# An antibody Fv against a DUF3572 protein, mutation by mutation

The Fv covered a mostly helical surface on a DUF3572 domain-containing protein from Pseudomonadota. One side of the site was a stretch near the N-terminus that mixed glutamates and small polar residues with exposed leucines. The other was a basic cluster of lysines and an arginine, next to a hydrophobic patch of proline and leucine.

Target sequence: MKSEQAETIALQALSFLVRDDKLLSHFLMTTGLTPQELKKRIREPDLLGGVLDAILSNDTILLDFCNATSLSPETIVMARRALPGGFTIE

Starting design: VH: EVQLVESGGGLVQPGGSLRLSCAASGFTFSSYEMNWVRQAPGKGLEWVSWIRPDYDWSYYADSVKGRFTISRDNAKNSLSLQMNSLRDEDTAVYYCARVDVSSDDYGLDVWGQGTTVTVSS VL: DIQMTQSPSSVSASVGDRVTITCRASDLIFDSLAWYQQKPGKAPKFLIYAASSLQSGVPSRFSGSGSGTDFTLTISSLQPEDFATYYCLQNIVPPLTFGGGTKVEIK

Co-folded model of the target and the binder:
Amino acid sequence: MKSEQAETIALQALSFLVRDDKLLSHFLMTTGLTPQELKKRIREPDLLGGVLDAILSNDTILLDFCNATSLSPETIVMARRALPGGFTIE
Amino acid sequence: EVQLVESGGGLVQPGGSLRLSCAASGFTFSSYEMNWVRQAPGKGLEWVSWIRPDYDWSYYADSVKGRFTISRDNAKNSLSLQMNSLRDEDTAVYYCARVDVSSDDYGLDVWGQGTTVTVSS
Amino acid sequence: DIQMTQSPSSVSASVGDRVTITCRASDLIFDSLAWYQQKPGKAPKFLIYAASSLQSGVPSRFSGSGSGTDFTLTISSLQPEDFATYYCLQNIVPPLTFGGGTKVEIK
């Protein structure tokens, strides 16, 4: 998967996450970001990877996002892998 | 003086193609995110597309995804919008706009005068 | 997409009137709201960023307030040059979304 495609998927995930106050608040709390820092950091691929990590960390959130976008969970994993700090399958 | 000047608008039939250009001057174009925003006759503003300054990553409104391609040439200080498979609803004035990097807000601070696209059968 | 609901769609007012325009986001956007002024045949002009901060060169009769989801633009004493259409914009995340606009007309 190209990094451009992965970055596009991660922005879709961020837009999804922002639409749920609890998800957004949890994301900001766990990352330590302020809303202003979020706006700055969406311009950085490592934050975008972190957004996909947040989506991938919960099966309910992942399935909801996949249904909303018509993307497969496998596509989300491939996108995460194409961004900085891609996780290792254990 | 910071300026953005759009060109390339005109009359085109449905299903046709058109390429818009935006010439930038008075600032370091390669350091700025750029956007296209459109306005249908008598209607409000609609965001169209966004492109980053430092590589070919772009993002699109759903209404144009797959039909429009934003691009930039930093050596020529130019922004482009390739519009394919045009529809009647694409009729609008098209503006290019710059993202303000001097504040932490990232607003659209400089706009061109617009170029008119008319899609008519 | 974050939907921006702007009201009223138009207002008729006289020079010297206080005008208030509202904008509501469908989702939490904190203070990531901008206001633009557009006159017929012209490009939009950037007025307010971060909900309440005036852009350089904007007259002090303009003010913005609100946070979270509910926002207002106020013109404290309407001047002849203020008859225009006003738009809010959320810029927390792409896709960026504008309100539907409020046309301020001479009564």

All structures and outcomes here came from a prediction model, and none was measured at the bench. Residues are numbered sequentially along each chain, without an antibody numbering scheme.

In the starting complex, heavy-chain E33 formed a salt bridge with target R43, and heavy-chain D105 formed one with target K39. The aromatic residues of CDR-H2 lay along the target's N-terminal helix, while light-chain F30 rested on target L24, L28 and P35. Each variant was compared with the working design, meaning the best design up to that point.

## Light-chain L to W at position 96

Changing L to W at position 96, in CDR-L3, made the Fv more likely to bind, by the model. The leucine had made no consistent contact with the target, whereas the tryptophan just reached target I42 and R43. The larger ring may have filled spare room at the interface, although such light contact explained little by itself. The mutation entered the working design.

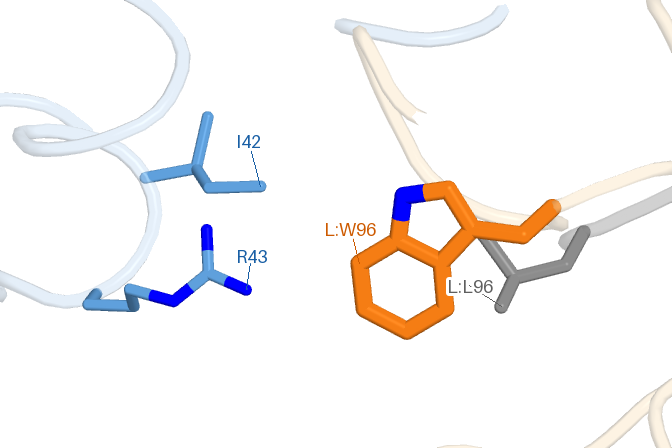
Light-chain L to W at position 96, with the old side chain in gray, the new one in orange, and target I42 and R43 in blue. Here and below, any dashes link polar atoms that lie close in one sampled model; the text goes by what most predictions agree on, which may be fewer bonds.

## Light-chain N to S at position 91

The model judged the variant with N to S at position 91 far less likely to bind. This CDR-L3 asparagine had hydrogen-bonded to target K39 in the starting complex, though it only grazed the lysine in the working design. With serine, the Fv could not be placed reliably on the target. The longer amide may have helped to position the lysine or shape the loop, and it was retained.

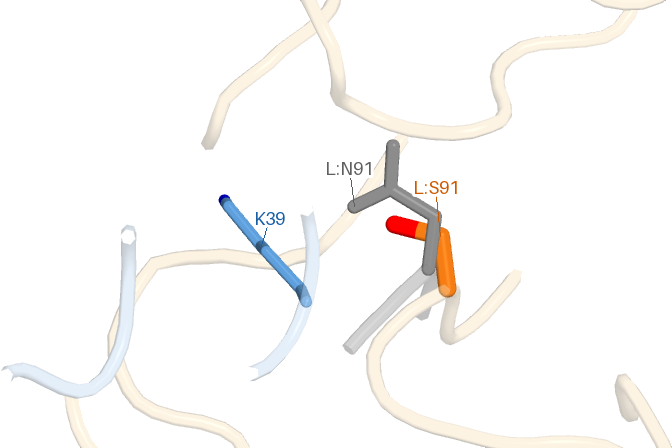
Light-chain N to S at position 91, beside target K39.

## Heavy-chain D to R at position 56

With D to R at position 56, in CDR-H2, predicted binding became less likely. Both side chains merely brushed target E4, but nearby heavy-chain R52 lost its hydrogen bond to the backbone of target R43. Reversing a charge close to R52 may have disturbed the loop, so the cost looked indirect. The aspartate stayed.

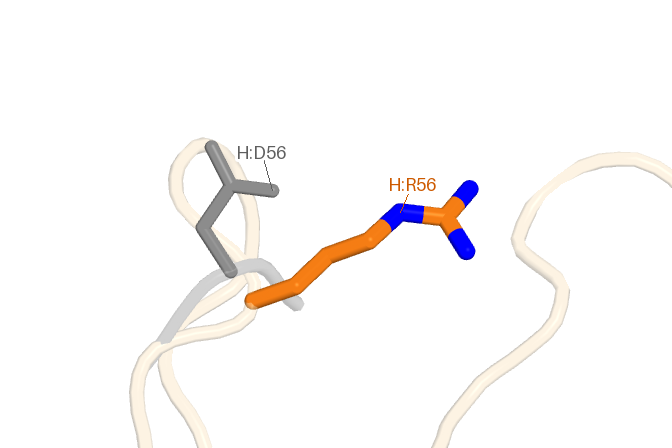
Heavy-chain D to R at position 56, with no target residue near enough to be drawn.

## Heavy-chain W to N at position 57

The mutation W to N at position 57 left the Fv less likely to bind in the model. Asparagine preserved this CDR-H2 residue's packing against target E4 and E7, and its hydrogen bond to E7. Elsewhere, heavy-chain Y55 gained contact with target P45, while light-chain S32 lost its hydrogen bond to target K39. That loss, or the removal of a broad aromatic face from the helix, could have accounted for the decline. The variant was set aside.

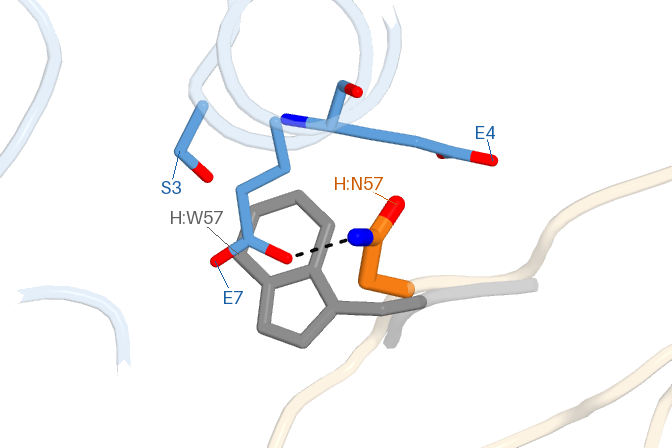
Heavy-chain W to N at position 57, with target S3, E4 and E7.

## Heavy-chain Y to F at position 106

Making Y to F at position 106, in CDR-H3, left the modelled likelihood of binding about the same. Either ring lay against target K39, K40 and R43, whose long side chains offer aliphatic surface as well as charge. The hydroxyl therefore seemed to contribute little. With nothing gained, the working design kept tyrosine.

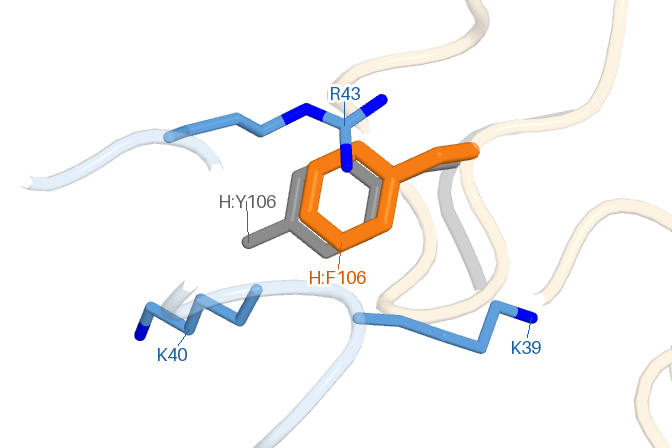
Heavy-chain Y to F at position 106, with target K39, K40 and R43.

## Light-chain P to Q at position 94

After P to Q at position 94, the Fv was far less likely to bind, by the model. The proline had sat against target L11, with its backbone hydrogen-bonded to target S15. The glutamine variant gave no trustworthy arrangement of the complex. Proline restricts the backbone and presents a compact nonpolar ring, and a flexible polar residue plausibly cost CDR-L3 both features. Proline remained.

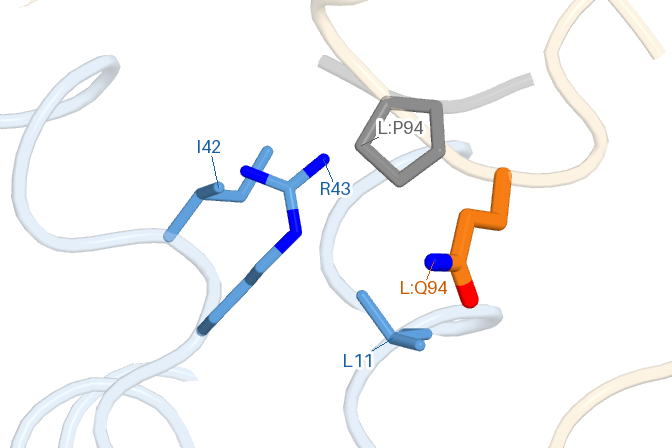
Light-chain P to Q at position 94, with target L11, I42 and R43.

## Heavy-chain W to F at position 57

The variant carrying W to F at position 57 was predicted to be more likely to bind. Phenylalanine gave up the hydrogen bond to target E7, but still lay against E4 and E7 and extended its packing to target T8 and L11. In CDR-H3, heavy-chain D104 also gained a backbone hydrogen bond to target Q36.

Asparagine had kept the bond to E7 and fared worse, so the fit of a nonpolar ring along this helix appeared to matter more than the polar contact. The phenylalanine was carried forward.

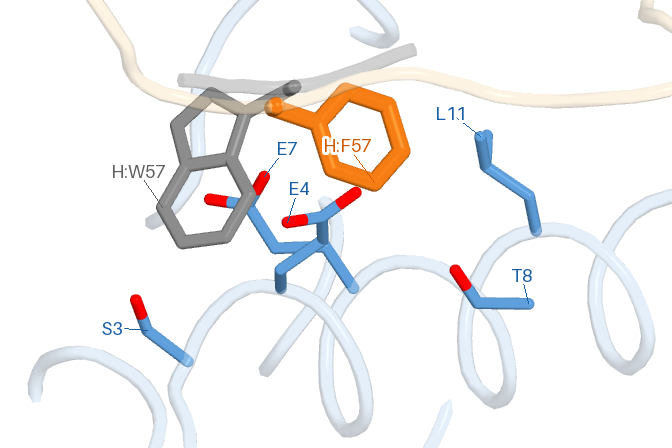
Heavy-chain W to F at position 57, with target S3, E4, E7, T8 and L11.

## Light-chain I to F at position 92

Binding became more likely, in the model's view, with I to F at position 92. The CDR-L3 isoleucine had only skimmed target K39 and I42, whereas phenylalanine settled against target P35 and K39. A proline ring and the methylenes of a lysine are good partners for an aromatic face, which probably explained the gain. Nearby, light-chain P94 picked up contact with target I42 and lost its backbone hydrogen bond to target S15. This variant became the working design.

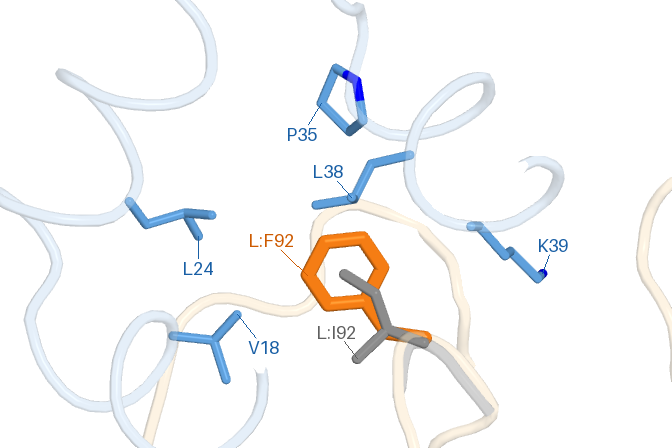
Light-chain I to F at position 92, with target V18, L24, P35, L38 and K39.

## Heavy-chain R to W at position 52

The Fv with R to W at position 52 was about as likely to bind as the working design, by the model. The CDR-H2 arginine had formed a salt bridge with target E7 and leaned on target R43. Tryptophan packed against both, and its added surface may have offset the lost charge pair. The mutation was not adopted.

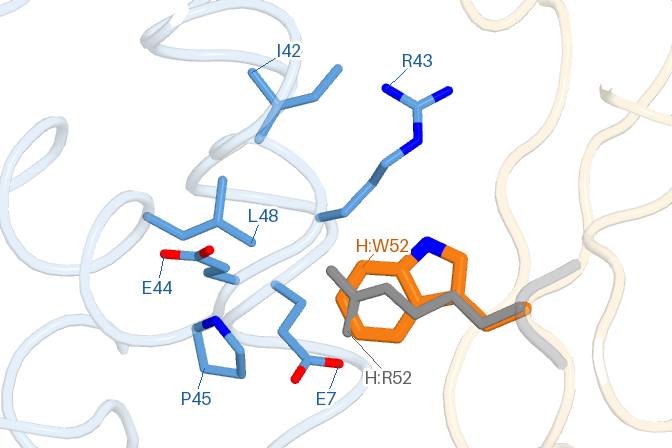
Heavy-chain R to W at position 52, with target residues including E7, R43 and P45.

## Light-chain L to D at position 28

Introducing L to D at position 28, in CDR-L1, made no appreciable difference to the predicted chance of binding. Leucine had rested against target D21, while aspartate left that contact and came only marginally within reach of target L24. A leucine against a carboxylate is an indifferent pairing, so there was probably little to lose. Leucine was left in place.

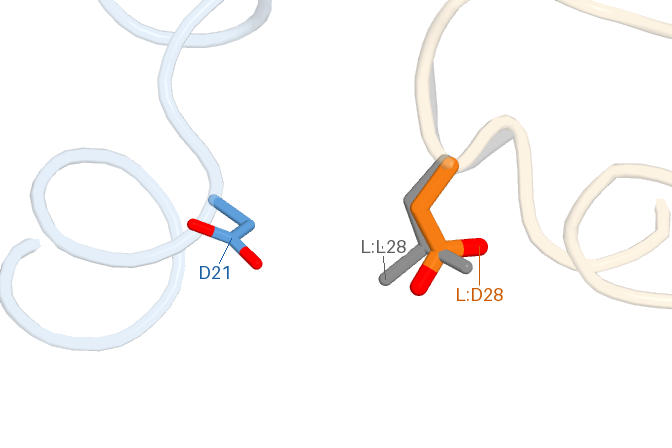
Light-chain L to D at position 28, beside target D21.

## Heavy-chain E to Y at position 33

The mutation E to Y at position 33 made binding far less likely, according to the model. The CDR-H1 glutamate had packed against target R43 and formed a salt bridge with it. With tyrosine, the model found no convincing placement for the Fv. The change removed a charge and added bulk at once, and this variant could not separate the two effects. It was dropped.

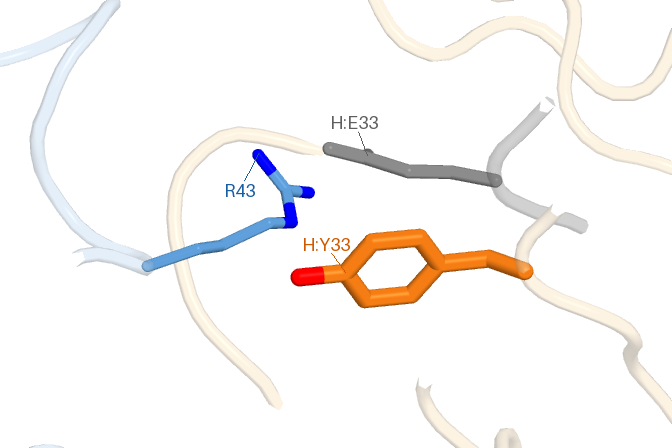
Heavy-chain E to Y at position 33, beside target R43.

## Heavy-chain W to Q at position 50

The computed likelihood of binding fell steeply with W to Q at position 50. Tryptophan, at the start of CDR-H2, had lain against target R43, and glutamine held no stable contact with the target. An indole suits arginine, offering a broad face and the possibility of a cation–π interaction, and it may also have braced neighboring binder side chains. The working design kept it.

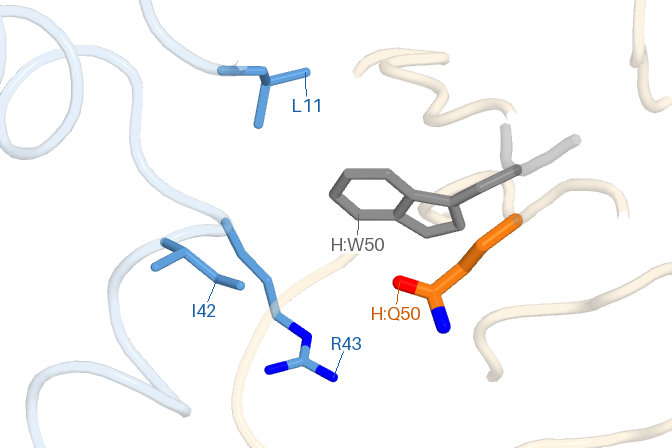
Heavy-chain W to Q at position 50, with target L11, I42 and R43.

## Heavy-chain E to Q at position 33

With E to Q at position 33, the model rated the Fv far less likely to bind. Glutamine still packed against target R43, but a hydrogen bond replaced the salt bridge, and heavy-chain D105 lost its backbone hydrogen bond to target K39. Gains elsewhere did not compensate: heavy-chain W50 reached target L11, heavy-chain F57 reached target L48, and light-chain P94 recovered its backbone bond to target S15.

Glutamine is nearly the same size as glutamate, so the missing negative charge was the simplest explanation for both this result and the tyrosine one. Glutamate was retained.

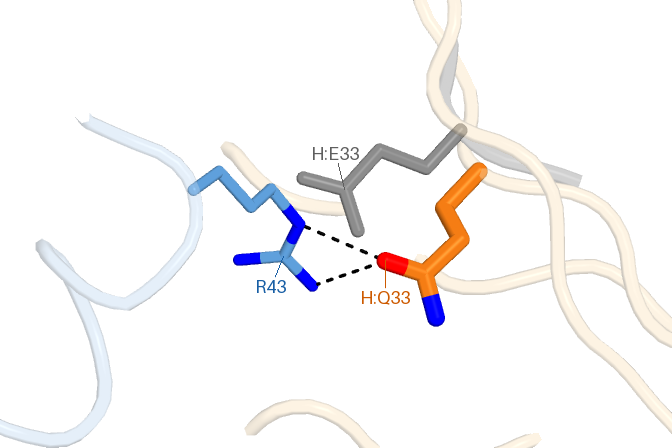
Heavy-chain E to Q at position 33, beside target R43.

## Heavy-chain Y to N at position 59

Changing Y to N at position 59 gave a variant that was less likely to bind, by the model. The CDR-H2 tyrosine had covered target T8 and L11, and the shorter asparagine reached only L11. Reduced coverage of the helix was the likely cause, and the tyrosine stayed.

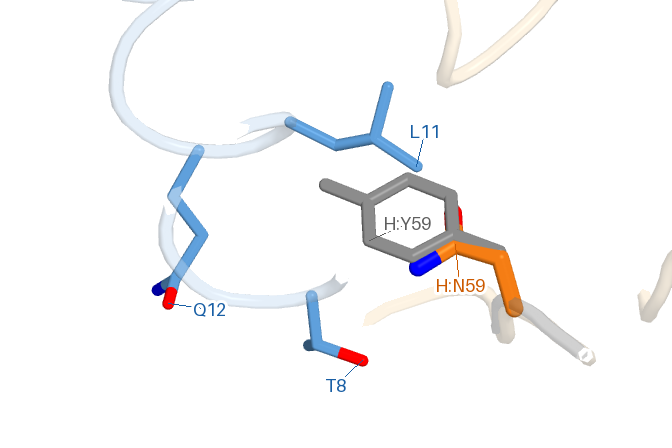
Heavy-chain Y to N at position 59, with target T8, L11 and Q12.

## Light-chain F to Y at position 30

The predicted likelihood of binding was essentially unchanged by F to Y at position 30, in CDR-L1. Both rings sat on target L24 and P35, so the hydroxyl seemed to be tolerated without adding anything. Light-chain I2 gained contact with target V18, to no evident benefit. Phenylalanine was kept.

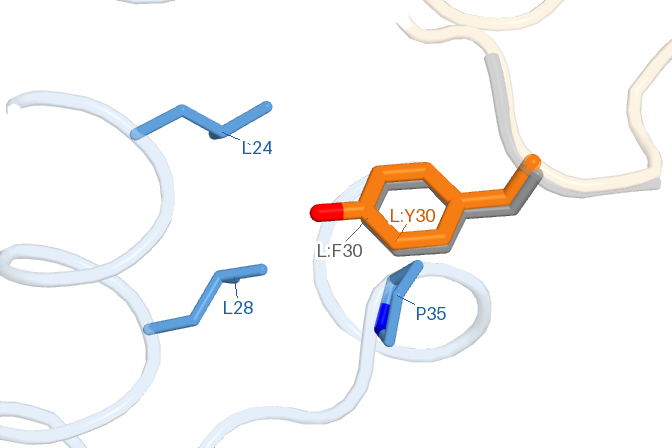
Light-chain F to Y at position 30, with target L24, L28 and P35.

## The resulting design and what the predictions favored

The best design combined light-chain L to W at position 96, heavy-chain W to F at position 57 and light-chain I to F at position 92. By the model, it was far more likely to bind than the starting Fv, and its interface was predicted with confidence.

Final design: VH: EVQLVESGGGLVQPGGSLRLSCAASGFTFSSYEMNWVRQAPGKGLEWVSWIRPDYDFSYYADSVKGRFTISRDNAKNSLSLQMNSLRDEDTAVYYCARVDVSSDDYGLDVWGQGTTVTVSS VL: DIQMTQSPSSVSASVGDRVTITCRASDLIFDSLAWYQQKPGKAPKFLIYAASSLQSGVPSRFSGSGSGTDFTLTISSLQPEDFATYYCLQNFVPPWTFGGGTKVEIK

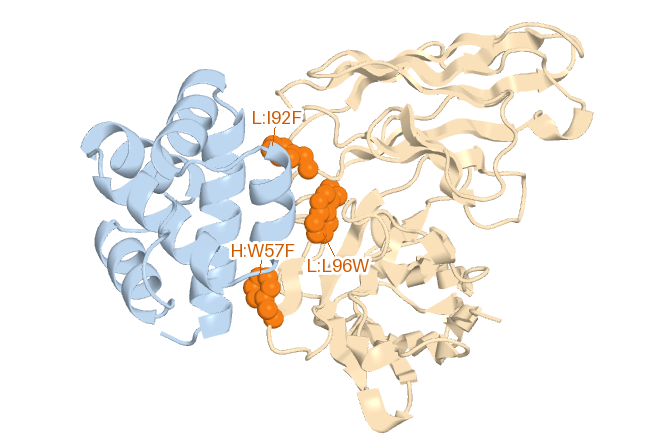
The whole final complex, with the target in pale blue, the binder in pale orange and the side chains that differ from the start as orange spheres.

Around target R43, the predictions favored a negative charge at heavy-chain position 33 and aromatic surroundings: heavy-chain W50, either tyrosine or phenylalanine at heavy-chain position 106, and light-chain W96 just within reach. Around target K39, they favored the amide of light-chain N91 and the ring of light-chain F92, alongside polar contacts from heavy-chain D105 and light-chain S32, which were never varied.

Along the target's N-terminal helix, the model preferred rings: heavy-chain F57 and Y59, and light-chain P94. Heavy-chain position 52 and light-chain positions 28 and 30 each tolerated the one alternative tried. The predictions argued against neutralizing heavy-chain E33, reversing the charge of heavy-chain D56, shortening light-chain N91, or replacing the rings that packed against the target with polar amides.